The target was ribosome-binding factor A from an Alphaproteobacteria bacterium.

Target sequence: MKPDRNGPRRLRMGETVRHAMAGILARATFRDPDLQALDMVTVSEVVMSPDLKQATAFVSMMGRDDTDDTVAALNRAAGRIRGELGRMLDAKFTPRLRFQRDRSFEEADRIEALIRRNQHGS

Starting nanobody, numbered sequentially along the chain: QVQLQESGGGLVQPGGSLRLSCAASGSIFRFNLVGWYRQAPGKQREPVAISISASRTIYAEPVKGRFTISRDNAQNKVYLQMNSLKPEDTAVYYCWLFTRLTQEDSWGQGTQVTVSS

Predicted structure:
């Protein structure tokens, strides 16, 4: 079992893609009705594959129930977004993109609520 | 398939200290939530200390000021420093991780902490 030799590079590339992606999504205009609230989208992290050819972007929309629809629409638009990313990265490689819902904030909120309820429900 | 192994539990007198350690079989950088739960006999498992990010940590009220969670991403370890232990802290302590990629949690098998006079 080999350690991840590209660990530091994967982390740096993930942050580079995340920053560029946040800019693309902030400026993009799409006709897809499920992409009309992109100003509410946060790209919380981008995880690179070991070979750096694929990027998974984790997204959330604070206080909204339609996050799954937006994620599906982002995945439908992934090719266009990748094209924009490629121009920004000036790279020989532009990773393929996948978008996934980030449930970490939901889980953290649930844990905080559980702790507060126990404190007050005494 | 992250496997978790806790260590550092044991028997200690009230007022004493223990340091729990959790070793993970994979890189814990990919886990955005790491922490500790505990379960006392006859009670439900409850959160104790959860590290959300480098700067945000959640502690259960009874342990604030006494317990400190930390993580070492380079060594794939999570720690719980437990000071000023009380009999009410007696429980099985579980390491817990939430992996962003699978959006599922992972649990250790638990380590017994017993605080008795």

Every structure and outcome described here was computed, and none was measured in an experiment.

## Round 1: position 101

Leu101Ala was assessed, and the predicted verdict was neutral. In the binder's CDR3 loop, leucine had rested against target Phe58 and made a backbone hydrogen bond to target Gln100. Alanine only grazed Gln100, so those contacts apparently counted for little at this stage. The starting design remained the incumbent.

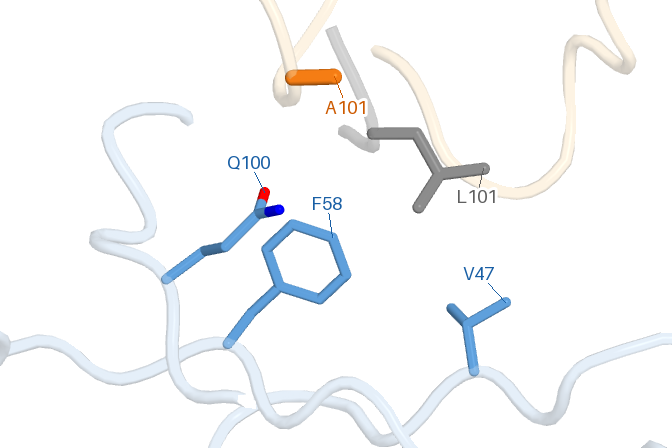
Leu101Ala near target Val47, Phe58 and Gln100, with the old side chain gray, the new one orange and target residues blue. Each close-up shows one of several predicted models, with close polar atoms joined by dashes; the discussion ignores those that don't recur across predictions.

## Round 2: positions 100 and 101

The thing to know about Arg100Glu + Leu101Ile is that it weakened the predicted interaction. Binder Arg100 had lain against target Phe58 and formed a salt bridge with target Asp102. The variant could not be placed reliably and was dropped. Glutamate would plausibly repel Asp102, though its effect was not separated from the isoleucine's.

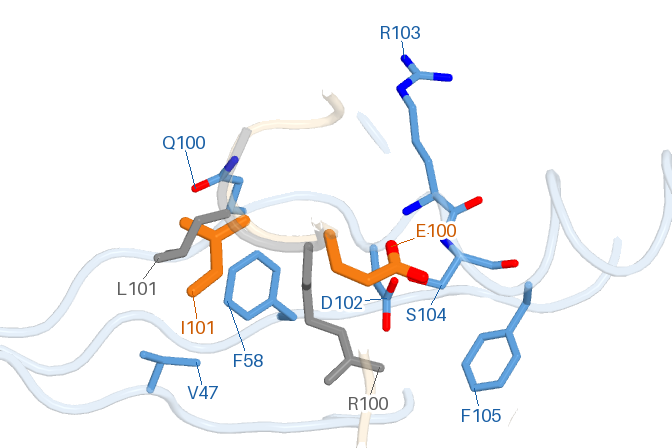
Arg100Glu + Leu101Ile laid onto the incumbent's pose, near target Phe58, Gln100 and Asp102.

## Round 3: position 100

Against the target, Arg100Tyr made for a worse predicted binder. No dependable pose emerged, but this change stood alone. Tyrosine offers a ring for packing and no positive charge, which suggested that the salt bridge to target Asp102 mattered. Arginine stayed.

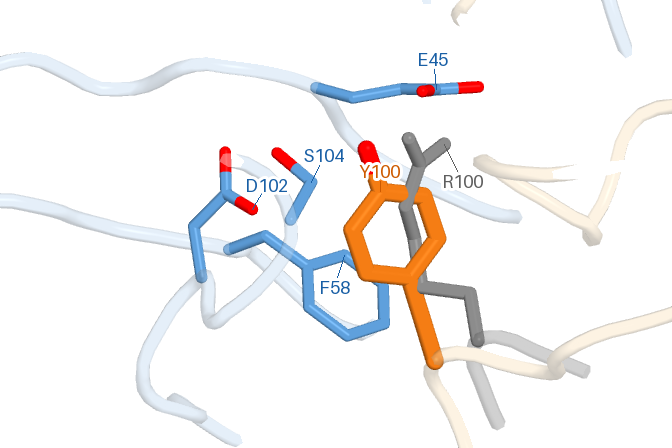
Arg100Tyr beside target Glu45, Phe58, Asp102 and Ser104.

## Round 4: positions 29, 33 and 58

Phe29Leu + Leu33Tyr + Ile58Arg was tried; binding dropped sharply, per the model. In the incumbent, Phe29 had skimmed target Leu11, Leu33 had met target Glu107, and Ile58 had leaned on target Glu112 and Ile115. Added bulk or charge might have disturbed the fit against this helix, but the pose was uncertain and no single change could be blamed. All were discarded.

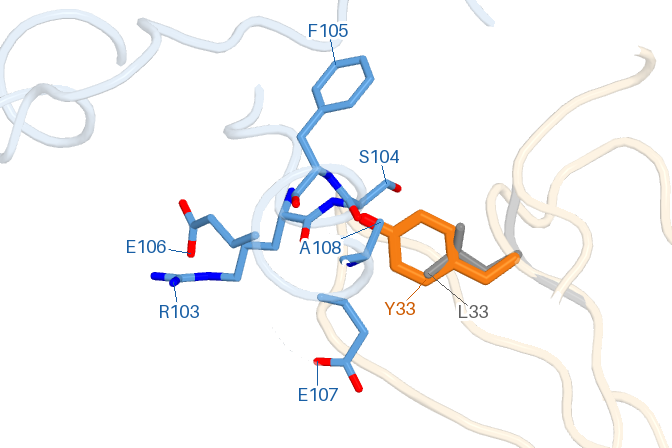
Leu33Tyr laid onto the incumbent's pose, near target Ser104, Glu107 and Ala108.

## Round 5: positions 29 and 52

For Phe29Asn + Ile52Pro, the computed verdict was a loss. Binder Ile52 had packed against target Ala108, while binder Phe29 hardly reached the target. Proline restricts the backbone and might have distorted CDR2, although a paired change without a trustworthy pose could not establish that. The incumbent stood.

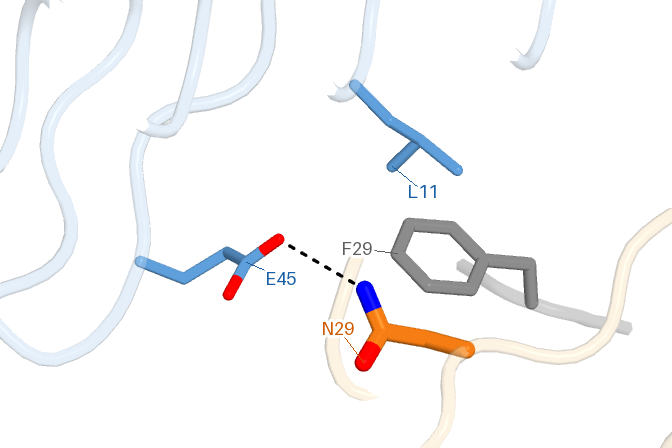
Phe29Asn near target Leu11 and Glu45.

## Round 6: positions 56, 98 and 101

The point about Arg56Ile + Phe98Ile + Leu101Ile is that it weakened the modelled interaction. Binder Arg56 had formed a salt bridge with target Glu112, and binder Phe98 had lain against target Arg103 and Glu107. Isoleucine supplies neither a charge nor a flat ring, so either loss might have hurt. The new contacts were unresolved, and nothing was kept.

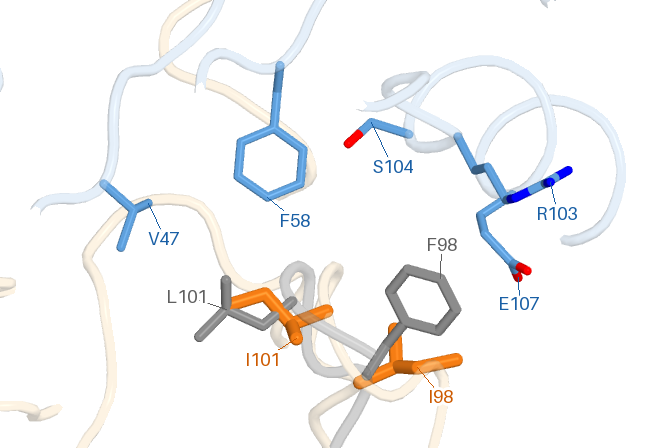
Phe98Ile + Leu101Ile near target Val47, Phe58, Arg103 and Glu107.

## Round 7: position 98

Phe98Tyr made for a better predicted binder and became the incumbent. The ring kept its contact with target Glu107 and exchanged target Arg103 for Ser104, which binder Arg100 now touched as well. A hydroxyl-bearing ring may have suited this polar stretch of helix, although no new hydrogen bond appeared.

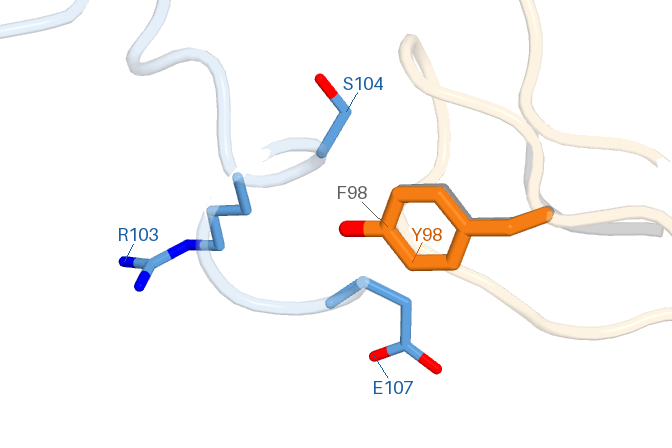
Phe98Tyr beside target Arg103, Ser104 and Glu107.

## Round 8: position 52

Ile52His was tried; binding rose, per the model, and the change was kept. Where isoleucine had touched target Ala108, histidine hydrogen-bonded to target Ser104 and packed against both it and Phe105. A compact ring with polar nitrogens seemed well matched to this serine and aromatic pair. Binder Arg56 also gained contact with target Ala108 and a salt bridge to target Asp109.

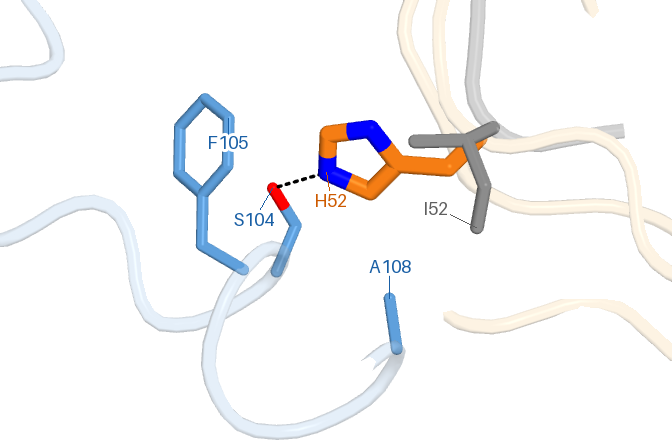
Ile52His beside target Ser104, Phe105 and Ala108.

## Round 9: positions 98 and 101

Tyr98His + Leu101Val was assessed, and the predicted verdict was a large loss. Histidine kept target Glu107 but lost Ser104, while valine only brushed target Phe58 and Gln100. Backbone hydrogen bonds from binder positions 100 and 101 to target Gln100 disappeared. Both smaller side chains seemed to cover the surface less well, despite a new contact between binder Ala54 and target Phe105. Neither was retained.

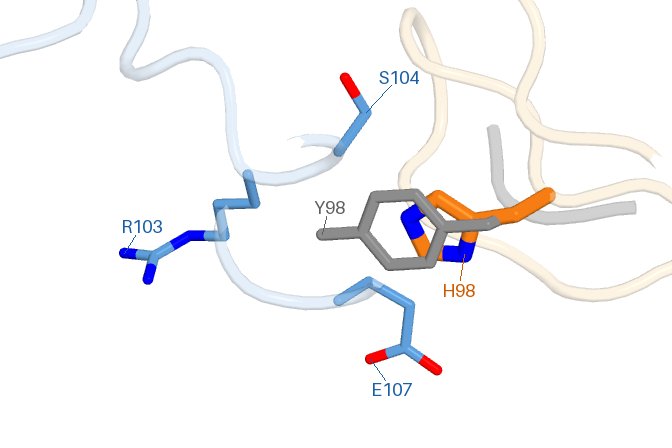
Tyr98His beside target Arg103, Ser104 and Glu107.

## Round 10: positions 33, 56 and 103

The thing to know about Leu33Ile + Arg56Phe + Gln103Trp is that it greatly weakened the predicted interaction. Binder Leu33 had touched target Ser104, Glu107 and Ala108; binder Arg56 had paired with target Asp109 and Glu112; and binder Gln103 had hydrogen-bonded to target Arg103. Replacing polar partners with bulky aromatics was a plausible cause, but no reliable pose confirmed it. The set was rejected.

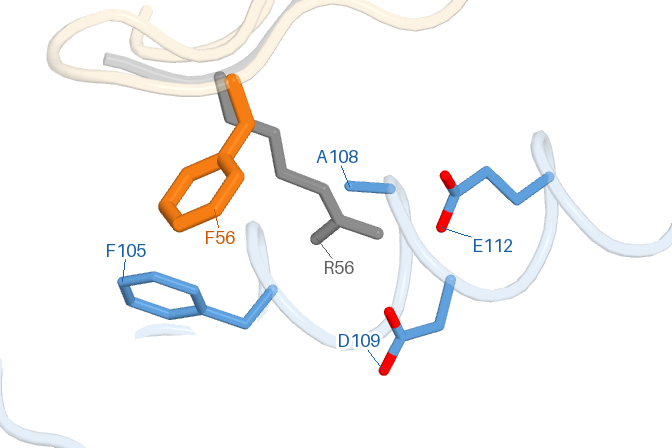
Arg56Phe laid onto the incumbent's pose, near target Ala108, Asp109 and Glu112.

## Round 11: positions 28 and 98

Against the target, Ile28Phe + Tyr98Trp made for a better predicted binder, and both changes were carried forward. In CDR1, Ile28 had made no lasting contact, whereas phenylalanine reached target Gly7, Arg10 and Leu11. Tryptophan spanned target Arg103 as well as Ser104 and Glu107, and binder Arg30 gained a salt bridge to target Glu15. Together these gains apparently outweighed the loss of backbone hydrogen bonds to target Gln100.

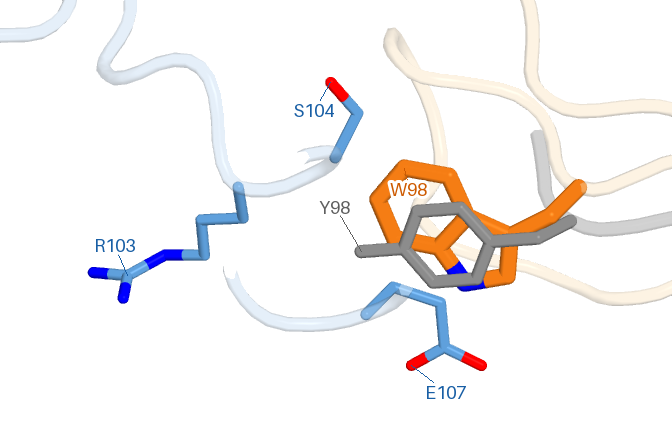
Tyr98Trp beside target Arg103, Ser104 and Glu107.

## Round 12: positions 28, 98 and 100

Phe28Tyr + Trp98Val + Arg100Phe was tried; modelled binding fell steeply. The variant had no convincing pose and was set aside. Valine probably could not cover the target helix as tryptophan had, and phenylalanine could not reproduce arginine's salt bridge to target Asp102 or hydrogen bond to target Ser104. The tyrosine's share was unknown.

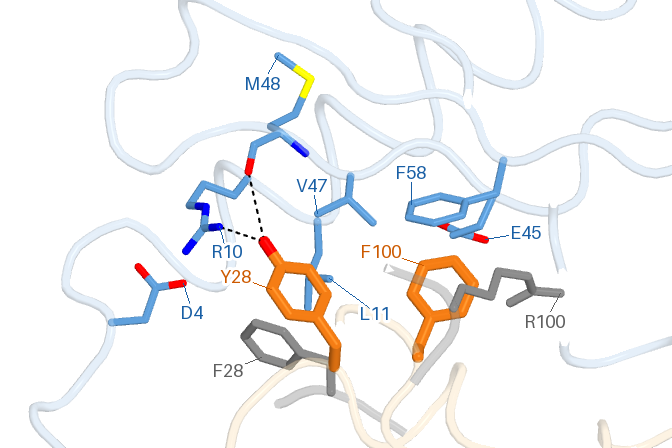
Phe28Tyr + Arg100Phe near target Arg10, Leu11, Glu45 and Phe58.

## Round 13: positions 28 and 52

For Phe28Ile + His52Lys, the computed verdict was a large loss. Isoleucine gave up the packing against target Gly7, Arg10 and Leu11. Lysine still touched target Ser104 and Phe105 but lacked the hydrogen bond. Binder Arg30 also lost salt bridges to target Glu15 and Glu45 and sat near the like-charged target Arg10. The incumbent was retained.

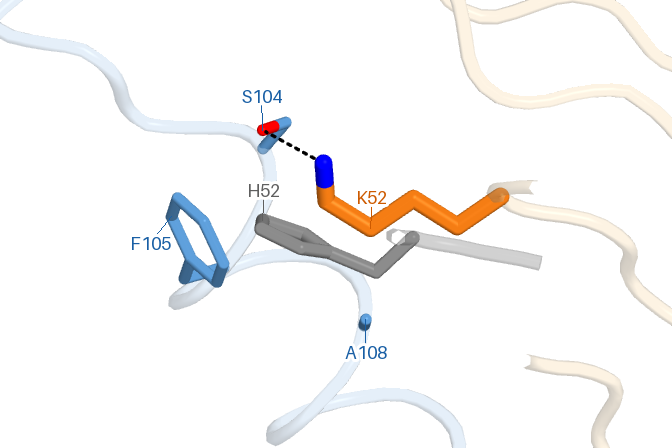
His52Lys, from the paired change, beside target Ser104, Phe105 and Ala108.

## Round 14: position 52

The point about His52Lys alone is that it weakened the predicted interaction. Lysine touched only target Ala108, and binder Arg56 lost its salt bridge to target Asp109. A flexible chain seemed a poor substitute for the hydrogen-bonding ring, so histidine stayed. The loss was smaller than in round 13, implying that binder Phe28 also contributed.

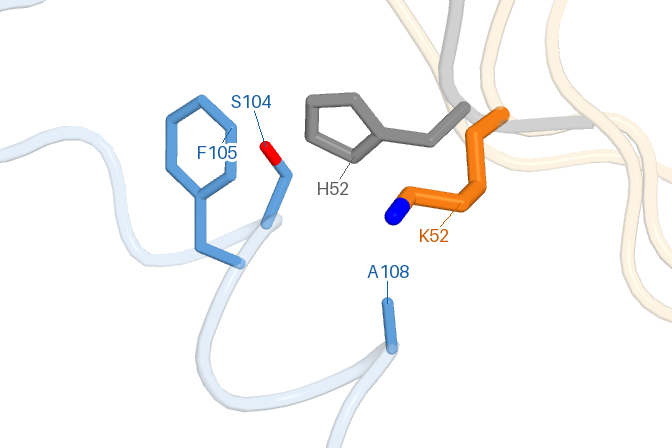
His52Lys alone beside target Ser104, Phe105 and Ala108.

## Round 15: positions 33, 101 and 105

Leu33Ile + Leu101Phe + Asp105Glu made for a better predicted binder and became the incumbent. Phenylalanine added target Val47 to leucine's contacts with target Thr56 and Phe58, and restored a backbone hydrogen bond to target Gln100. Binder Asp105 had sat near target Glu107, whereas glutamate made no persistent contact, perhaps easing repulsion. Isoleucine kept target Ser104 and Glu107 but lost Ala108.

Elsewhere, binder Phe28 reached target Val47, and binder Arg30 lost its salt bridges. The gain belonged to the changes as a set.

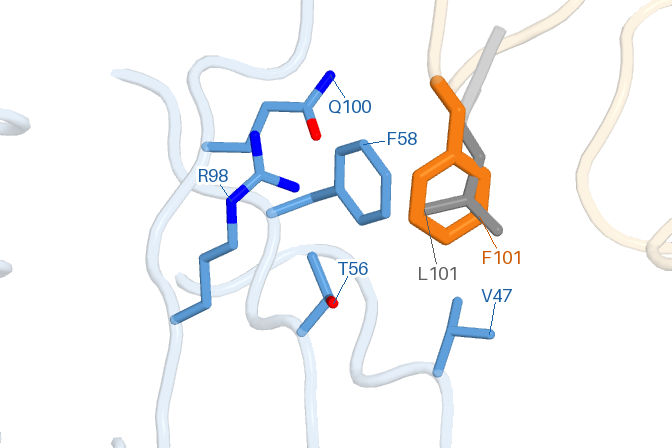
Leu101Phe near target Val47, Thr56, Phe58 and Gln100.

## Round 16: position 55

Ser55Asp was tried; binding held about steady, per the model. Neither side chain at this CDR2 position made lasting contact with the target, so the added charge presumably had little to act on. The incumbent kept its serine.

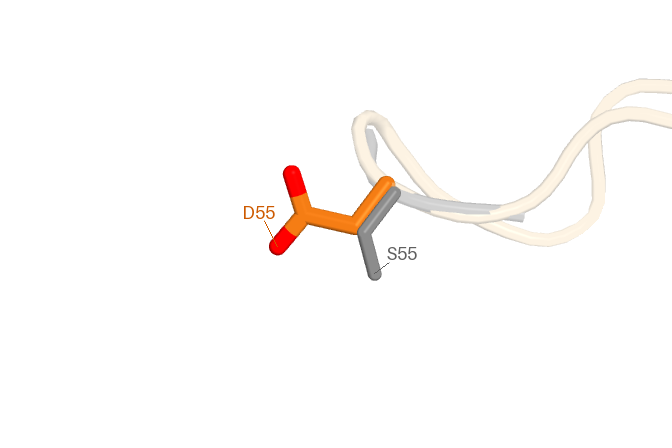
Ser55Asp, with no target residue close enough to be drawn.

## Round 17: position 101

Phe101His was assessed, and the predicted verdict was a large loss. Histidine only skimmed target Phe58, Arg98 and Gln100, giving up the strand packing and the backbone hydrogen bond. Binder Arg100 gained a salt bridge to target Glu45 but lost its packing against target Ser104. The largely nonpolar patch seemed ill suited to a polar ring, and phenylalanine stayed.

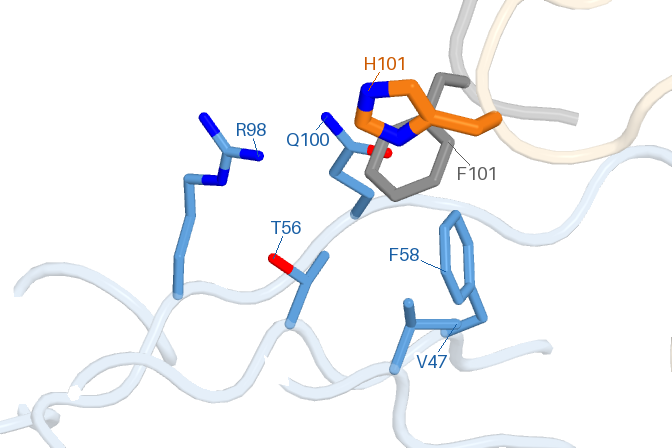
Phe101His near target Val47, Thr56, Phe58 and Gln100.

## Round 18: position 101

The thing to know about Phe101Thr is that it weakened the modelled interaction. Threonine lost target Val47 and Thr56 but kept contact with target Phe58 and the backbone hydrogen bond to target Gln100, which may explain why it cost less than histidine. The change was not adopted.

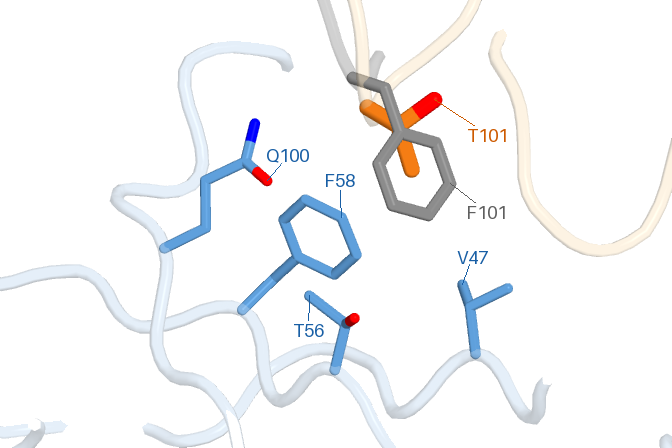
Phe101Thr near target Val47, Thr56, Phe58 and Gln100.

## The final design and its lessons

The best design was the incumbent from round 15, predicted to bind far better than the start. It carried Ile28Phe + Leu33Ile + Ile52His + Phe98Trp + Leu101Phe + Asp105Glu, and its interface was modelled with confidence.

Final sequence: QVQLQESGGGLVQPGGSLRLSCAASGSFFRFNIVGWYRQAPGKQREPVAISHSASRTIYAEPVKGRFTISRDNAQNKVYLQMNSLKPEDTAVYYCWLWTRFTQEESWGQGTQVTVSS

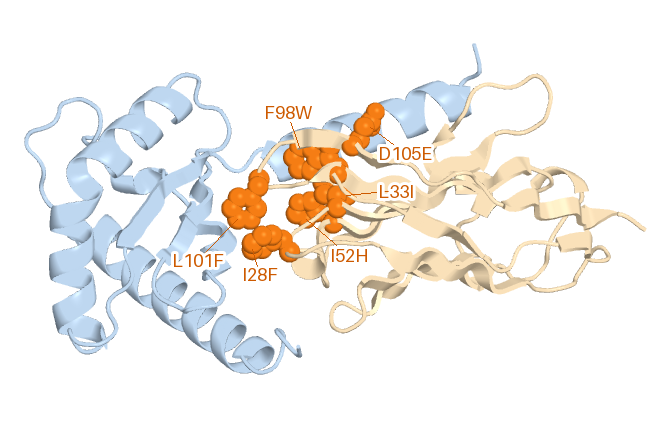
The final complex, with the target pale blue, the binder pale orange and side chains that differ from the start as orange spheres.

Along the target helix, the predictions favored a large aromatic at binder position 98, spanning target Arg103, Ser104 and Glu107, and a hydrogen-bonding histidine at 52, facing target Ser104. Binder Arg56 paired with target Asp109 and Glu112. Binder Pro47, Ile50 and Trp96 covered the hydrophobic patch around target Ile111, though they were never varied.

On and beside the target strands, the predictions favored arginine at binder position 100, to pair with target Asp102, and phenylalanines at 28 and 101. Both rings reached target Val47, and the latter also covered target Thr56 and Phe58. Leucine at 101 had done about as well as alanine, so a position that tolerated trimming still had room to improve.

The clearest things to avoid in the binder were lysine at 52, tyrosine at 100, and histidine or threonine in place of Phe101. With less certainty, because the changes came in groups, the predictions also disfavored smaller side chains at 98, an acid at 100 and removal of the positive charge at 56.